An arginine stands among acidic and aliphatic side chains on a largely helical surface of a bacterial ModE family transcriptional regulator, the target of the antibody Fv examined here. Every structure and every change in binding described below comes from computation, with nothing measured at the bench.

Target sequence: MRCEIRLLLYDPAGRPFMGVGTLWLLQRIDALASVRQAALDMEMSYPKALRMIQQLENQLGQPVVVRTRGGRAHGGAVLTPFGRGFVEGYIQLIHELQDTADARISGFIRPPG

Starting Fv: VH: EVQLVESGGGLVQPGGSLRLSCAASGFDIEDYKIHWVRQSPGKGLEWVARILLSKGVIRYADSVKGRFTISADTSKNTAYLQMNSLRAEDTAIYYCSRDSKRARRVFAYWGQGTLVTVSS VL: DIQMTQSPILLSASVGDRVTITCRASQDKFFSIAWYQQRTNGSPRLLIYSAGRLHSGVPSRFSGSRSGTDFTLTISSLQPEDEADYYCQQYLLYPDTFGAGTKVEIK

HC and LC mark the antibody's heavy and light chains, each numbered sequentially. That arginine, target R28, touches LC L92 of CDR-L3 and lies near the like charge of HC R105. Beside it, LC F30 of CDR-L1 rests across the target's helices. Salt bridges join HC R50 to target E43, HC R59 and R105 to target D41, and HC R102 to target E4. Each trial modifies the parent, meaning the best design so far, and its substitutions are kept only if it ranks higher.

Trial 1, LC L92K, is predicted to weaken binding. The leucine lies against target Q27, R28 and A31, with a backbone hydrogen bond to R28, whereas the variant cannot be placed reliably. Lysine probably fits poorly because it brings positive charge to a nonpolar contact beside an arginine.

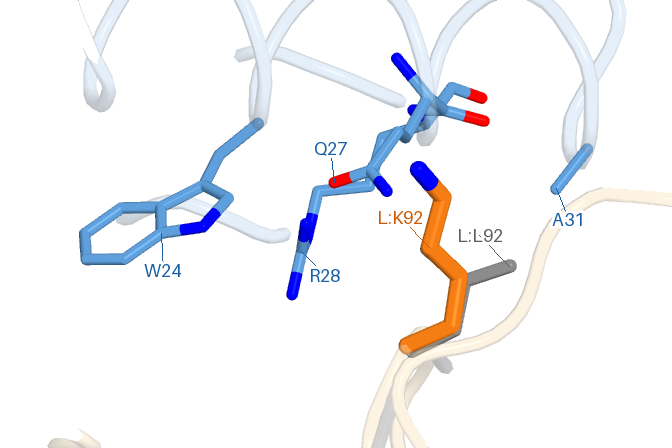
LC L92K overlaid on the parent's pose, with the old side chain gray, the new one orange and target W24, Q27, R28 and A31 blue. Each close-up shows one of several predicted models, with close polar atoms joined by dashes; the discussion ignores those that don't recur across predictions.

In trial 2, LC R53H/L54R ranks level with the parent. Histidine preserves this CDR-L2 contact with target Q98, so arginine seems unnecessary for it. LC position 54 stays peripheral, its new arginine only grazing target R2 and D102.

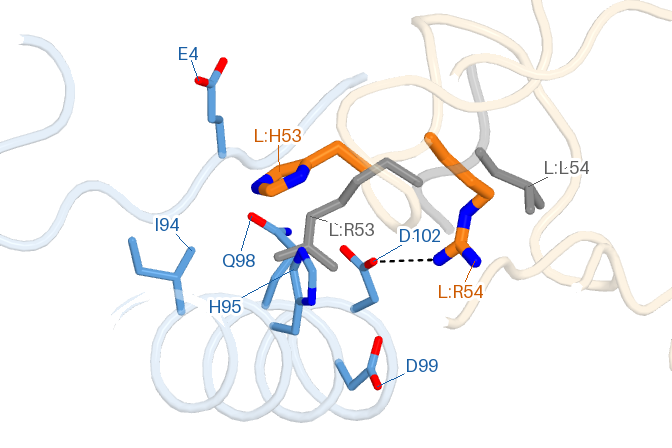
LC R53H/L54R with target H95, Q98, D99 and D102.

Trial 3 combines HC R50N/R59K with LC R53Q and ranks lower. The original arginines reach target E43, D41 and Q98, respectively. No dependable pose emerges, and the loss cannot be assigned to any one substitution.

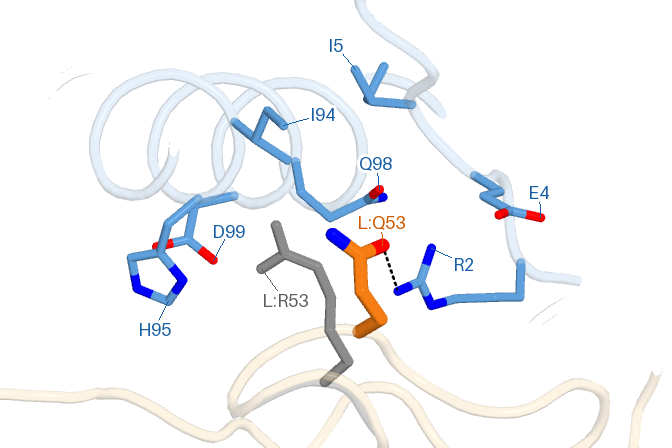
LC R53Q with target H95, Q98 and D99.

HC V57I with LC L93W/Y94N, trial 4, gives a predicted loss. In the parent, HC V57 meets target E43, LC L93 covers target A31 and L32, and LC Y94 skims target D41. Tryptophan may be too bulky for the leucine's patch, but it is not tested alone and the variant's placement is uncertain.

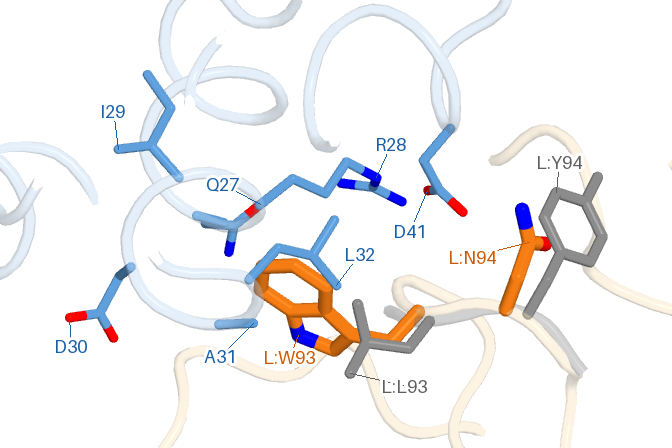
LC L93W/Y94N on the parent's pose, near target A31, L32 and D41.

Trial 5, HC R59K alone, leaves the prediction essentially unchanged. Lysine gives up the salt bridge to target D41 and merely brushes L40 and E43, while HC R50 also loses its bridge. These CDR-H2 ion pairs appear dispensable, perhaps because exposed charges are well served by water.

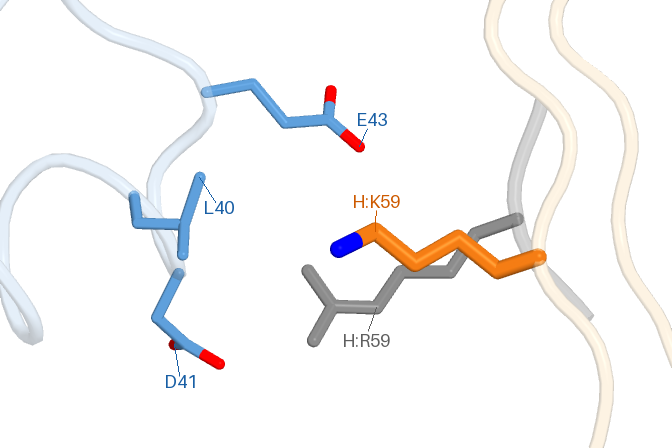
HC R59K with target L40, D41 and E43.

Trial 6 pairs HC R59N with LC F30D and scores below the parent. The phenylalanine contacts target Q27, D30, R84, V87, E88 and I91, and the variant finds no convincing pose. Aspartate plausibly hurts by removing nonpolar surface and adding charge near target D30 and E88, though the HC substitution may contribute.

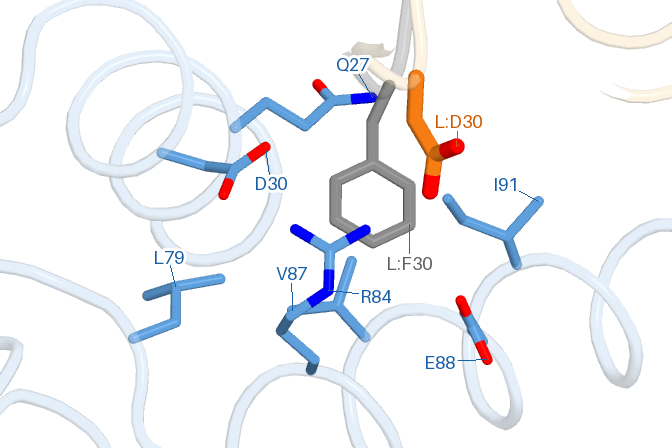
LC F30D on the parent's pose, among target Q27, D30, V87, E88 and I91.

In trial 7, HC R50M with LC R53Y comes out behind in the prediction. The arginines facing target E43 and Q98 are again replaced together, and again the complex is poorly defined. The tolerance of histidine at LC 53 casts suspicion on HC 50, without settling the matter.

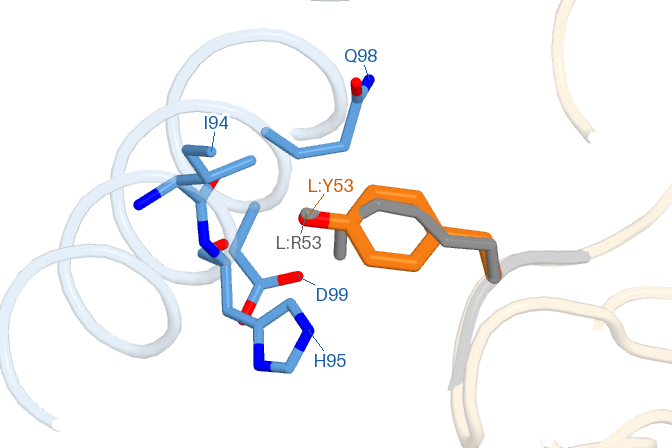
LC R53Y on the parent's pose, near target I94, H95, Q98 and D99.

HC R102N with LC D28T/L92Q ranks lower in trial 8. It removes the arginine paired with target E4, alters a marginal contact with target D30, and puts a polar amide in the leucine's place by target A31. Either the lost charge or the lost hydrophobic contact could matter, but there is no trustworthy pose to consult.

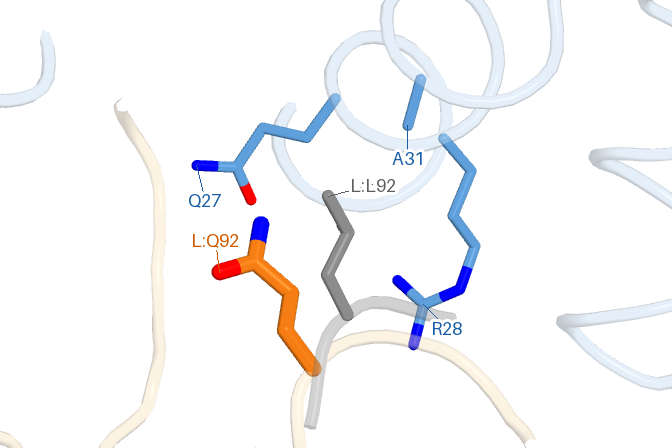
LC L92Q with target Q27, R28 and A31.

Trial 9, LC F30P, is a predicted loss. Proline lacks both the aromatic ring and a backbone NH, at a position whose main chain hydrogen-bonds to target Q27. The variant's pose is unresolved, so lost packing and a distorted loop are both possible causes.

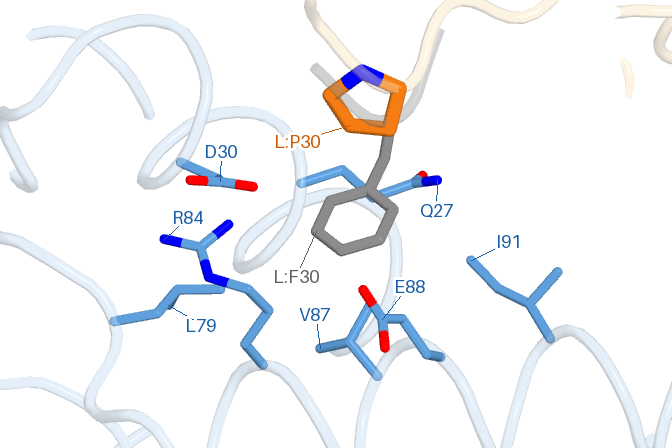
LC F30P with target Q27, D30, R84, V87 and I91.

Trial 10, HC R59H/R104N with LC Y94N, scores about even with the parent. The histidine makes no lasting contact, HC N104 grazes target W24 and R28, and LC 94 stays marginal. Target E43 trades HC R50 for HC K33 as its partner, which may cushion the lost bridges.

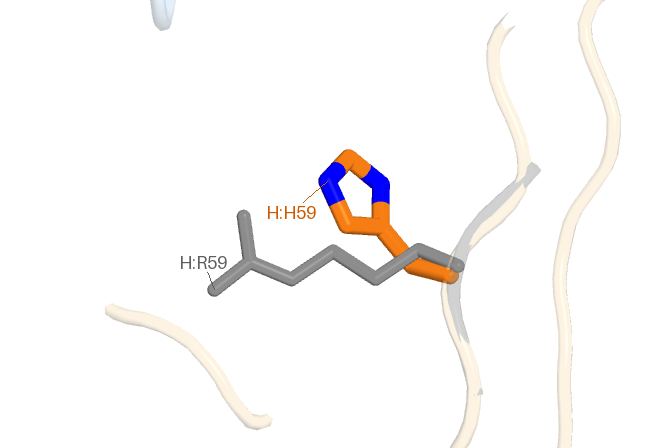
HC R59H, with the parent laid onto the new pose and no target residue near enough to draw.

HC R59S with LC S56R, trial 11, is predicted to weaken binding. Serine cannot form the salt bridge to target D41, and the new arginine occupies a position near target R2. Since other replacements of HC R59 are tolerated, repulsion at LC 56 is a reasonable guess, though no reliable pose supports it.

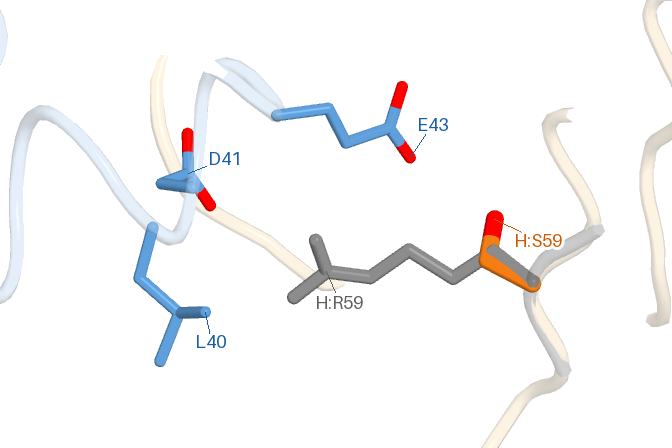
HC R59S on the parent's pose, near target L40, D41 and E43.

Trial 12 joins HC A108Y to LC Y49K and ranks higher, becoming the parent. The contacts do not explain why. HC Y108 has no steady contact with the target, and the framework lysine exchanges tyrosine's hydrogen bond to target E4 for proximity to the like charge of R2. HC R59 also loses its bridge to target D41, and HC R102 its packing against E4.

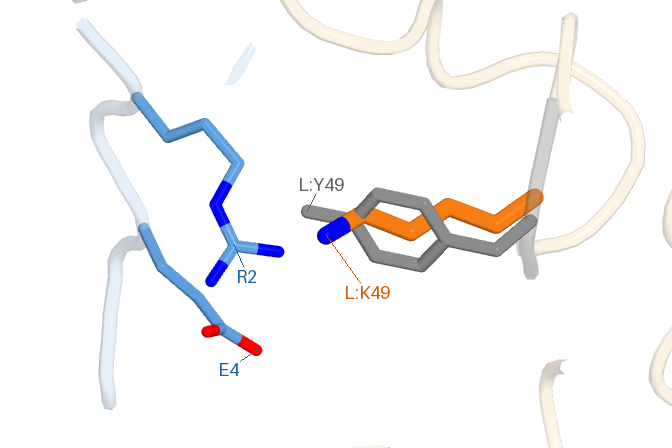
LC Y49K with target R2 and E4.

In trial 13, LC F30I/L92Y produces a large predicted loss. The aromatic residue by target V87 becomes aliphatic, the aliphatic one by target R28 becomes aromatic, and the Fv no longer docks with confidence. Shape, beyond hydrophobic character, seems to matter at one or both positions.

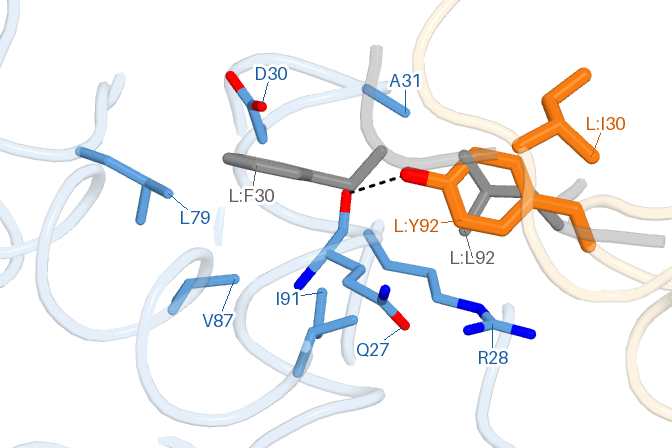
LC F30I/L92Y with target Q27, R28, A31, V87 and I91.

Trial 14, HC R102K, makes no appreciable difference to the ranking. In this parent the CDR-H3 arginine sits near target R6, and lysine keeps the same pairing of like charges.

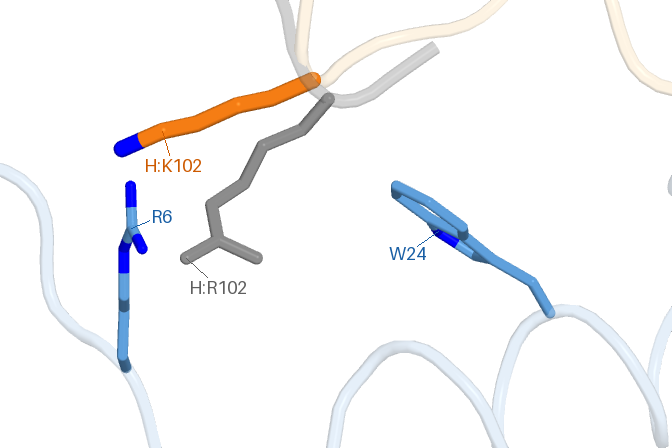
HC R102K with target R6 and W24.

Trial 15, LC D96L, brings a large predicted gain and is carried forward. Neither side chain at this CDR-L3 position holds a contact with the target, but HC R105 gains a hydrogen bond to the backbone of target D41. The effect is presumably indirect: removing the carboxylate may free that arginine or help the neighbouring loops settle.

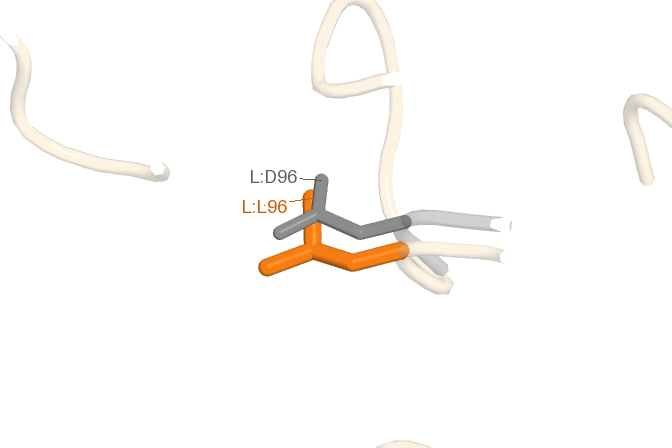
LC D96L, with no target residue near enough to draw.

HC R102K with LC L54S/Y94R, trial 16, scores far below the new parent. LC R94 adds a salt bridge to target E43 and a hydrogen bond to the D41 backbone. However, HC V57 leaves target E43, and HC R59 loses hydrogen bonds to the backbone of target L40 and D41. HC K102 lies near target R6, while LC S54 only grazes R2. The new arginine may be displacing CDR-H2, although it is not tested alone.

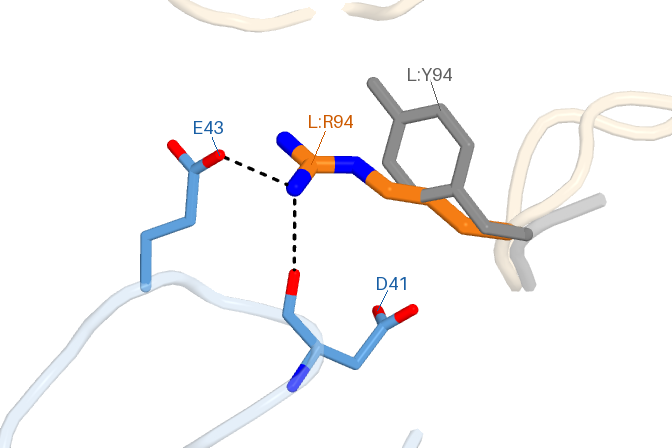
LC Y94R with target D41 and E43.

In trial 17, LC S56T/L92I comes out behind in the prediction. Threonine, like serine, hardly reaches target R2. Isoleucine keeps the backbone hydrogen bond to target R28 but loses the packing against Q27, R28 and A31, making its branching near the main chain the likelier cause.

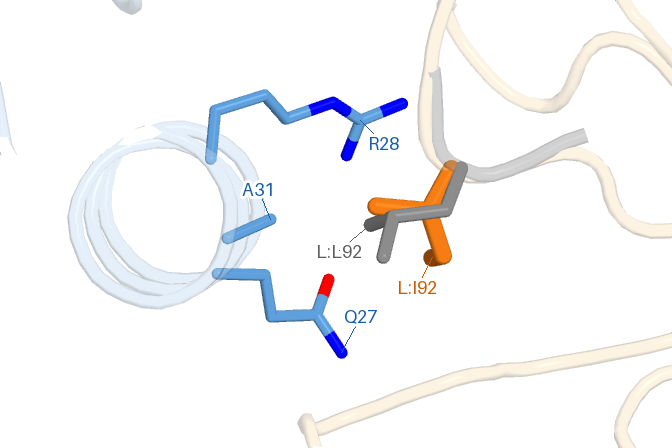
LC L92I with target Q27, R28 and A31.

Trial 18, HC V57Y/A103G with LC K49Y, is predicted to strengthen binding and is kept. HC Y57 rests on target E43 as valine does, and HC G103 brushes target W24. Restoring LC Y49 removes a salt bridge that the lysine has by now formed with target E4, but HC R104 takes up that partner. HC R102 gains packing against target R6, while LC K29 slips off target A31. Glycine may let CDR-H3 rearrange, though the credit cannot be divided.

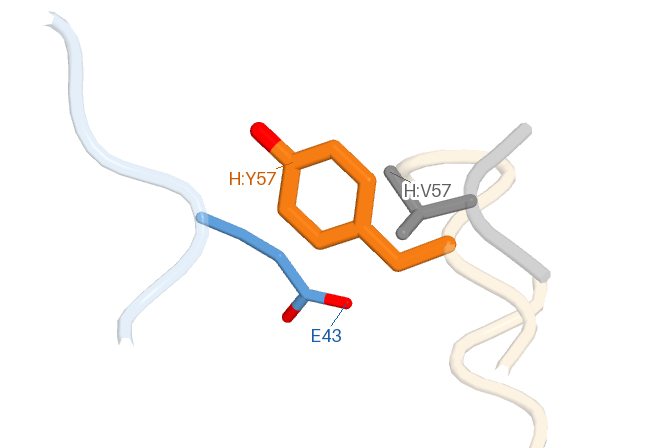
HC V57Y with target E43.

The best design is this last one, carrying HC V57Y/A103G/A108Y and LC D96L. It ranks far above the start, with a moderately confident predicted interface.

Its sequence: VH: EVQLVESGGGLVQPGGSLRLSCAASGFDIEDYKIHWVRQSPGKGLEWVARILLSKGYIRYADSVKGRFTISADTSKNTAYLQMNSLRAEDTAIYYCSRDSKRGRRVFYYWGQGTLVTVSS VL: DIQMTQSPILLSASVGDRVTITCRASQDKFFSIAWYQQRTNGSPRLLIYSAGRLHSGVPSRFSGSRSGTDFTLTISSLQPEDEADYYCQQYLLYPLTFGAGTKVEIK

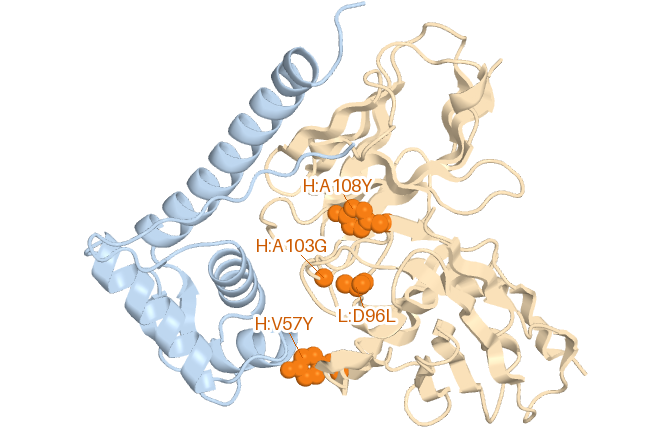
The whole final complex, with the target pale blue, the binder pale orange and side chains that differ from the start as orange spheres.

For this target, the predictions favor closely fitted nonpolar contacts from the light chain: phenylalanine at LC 30 against the helical surface around target Q27, V87 and I91, and leucine at LC 92 against target Q27, R28 and A31. Every variant altering either ranks lower. LC F31 and L93 extend this surface, while the CDR-L3 backbone hydrogen-bonds to target R28 and D41.

Alongside these, the favored design meets target E4, D41 and E43 with arginines at HC 50, 59, 104 and 105, and target D99 and D102 with LC R53, although individual salt bridges often shift or lapse at little predicted cost. Just outside the contact surface, leucine is strongly preferred to aspartate at LC 96. The predictions argue against lysine or a reshaped side chain at LC 92, against giving up the ring at LC 30 and, more tentatively, against a new salt bridge that displaces established contacts.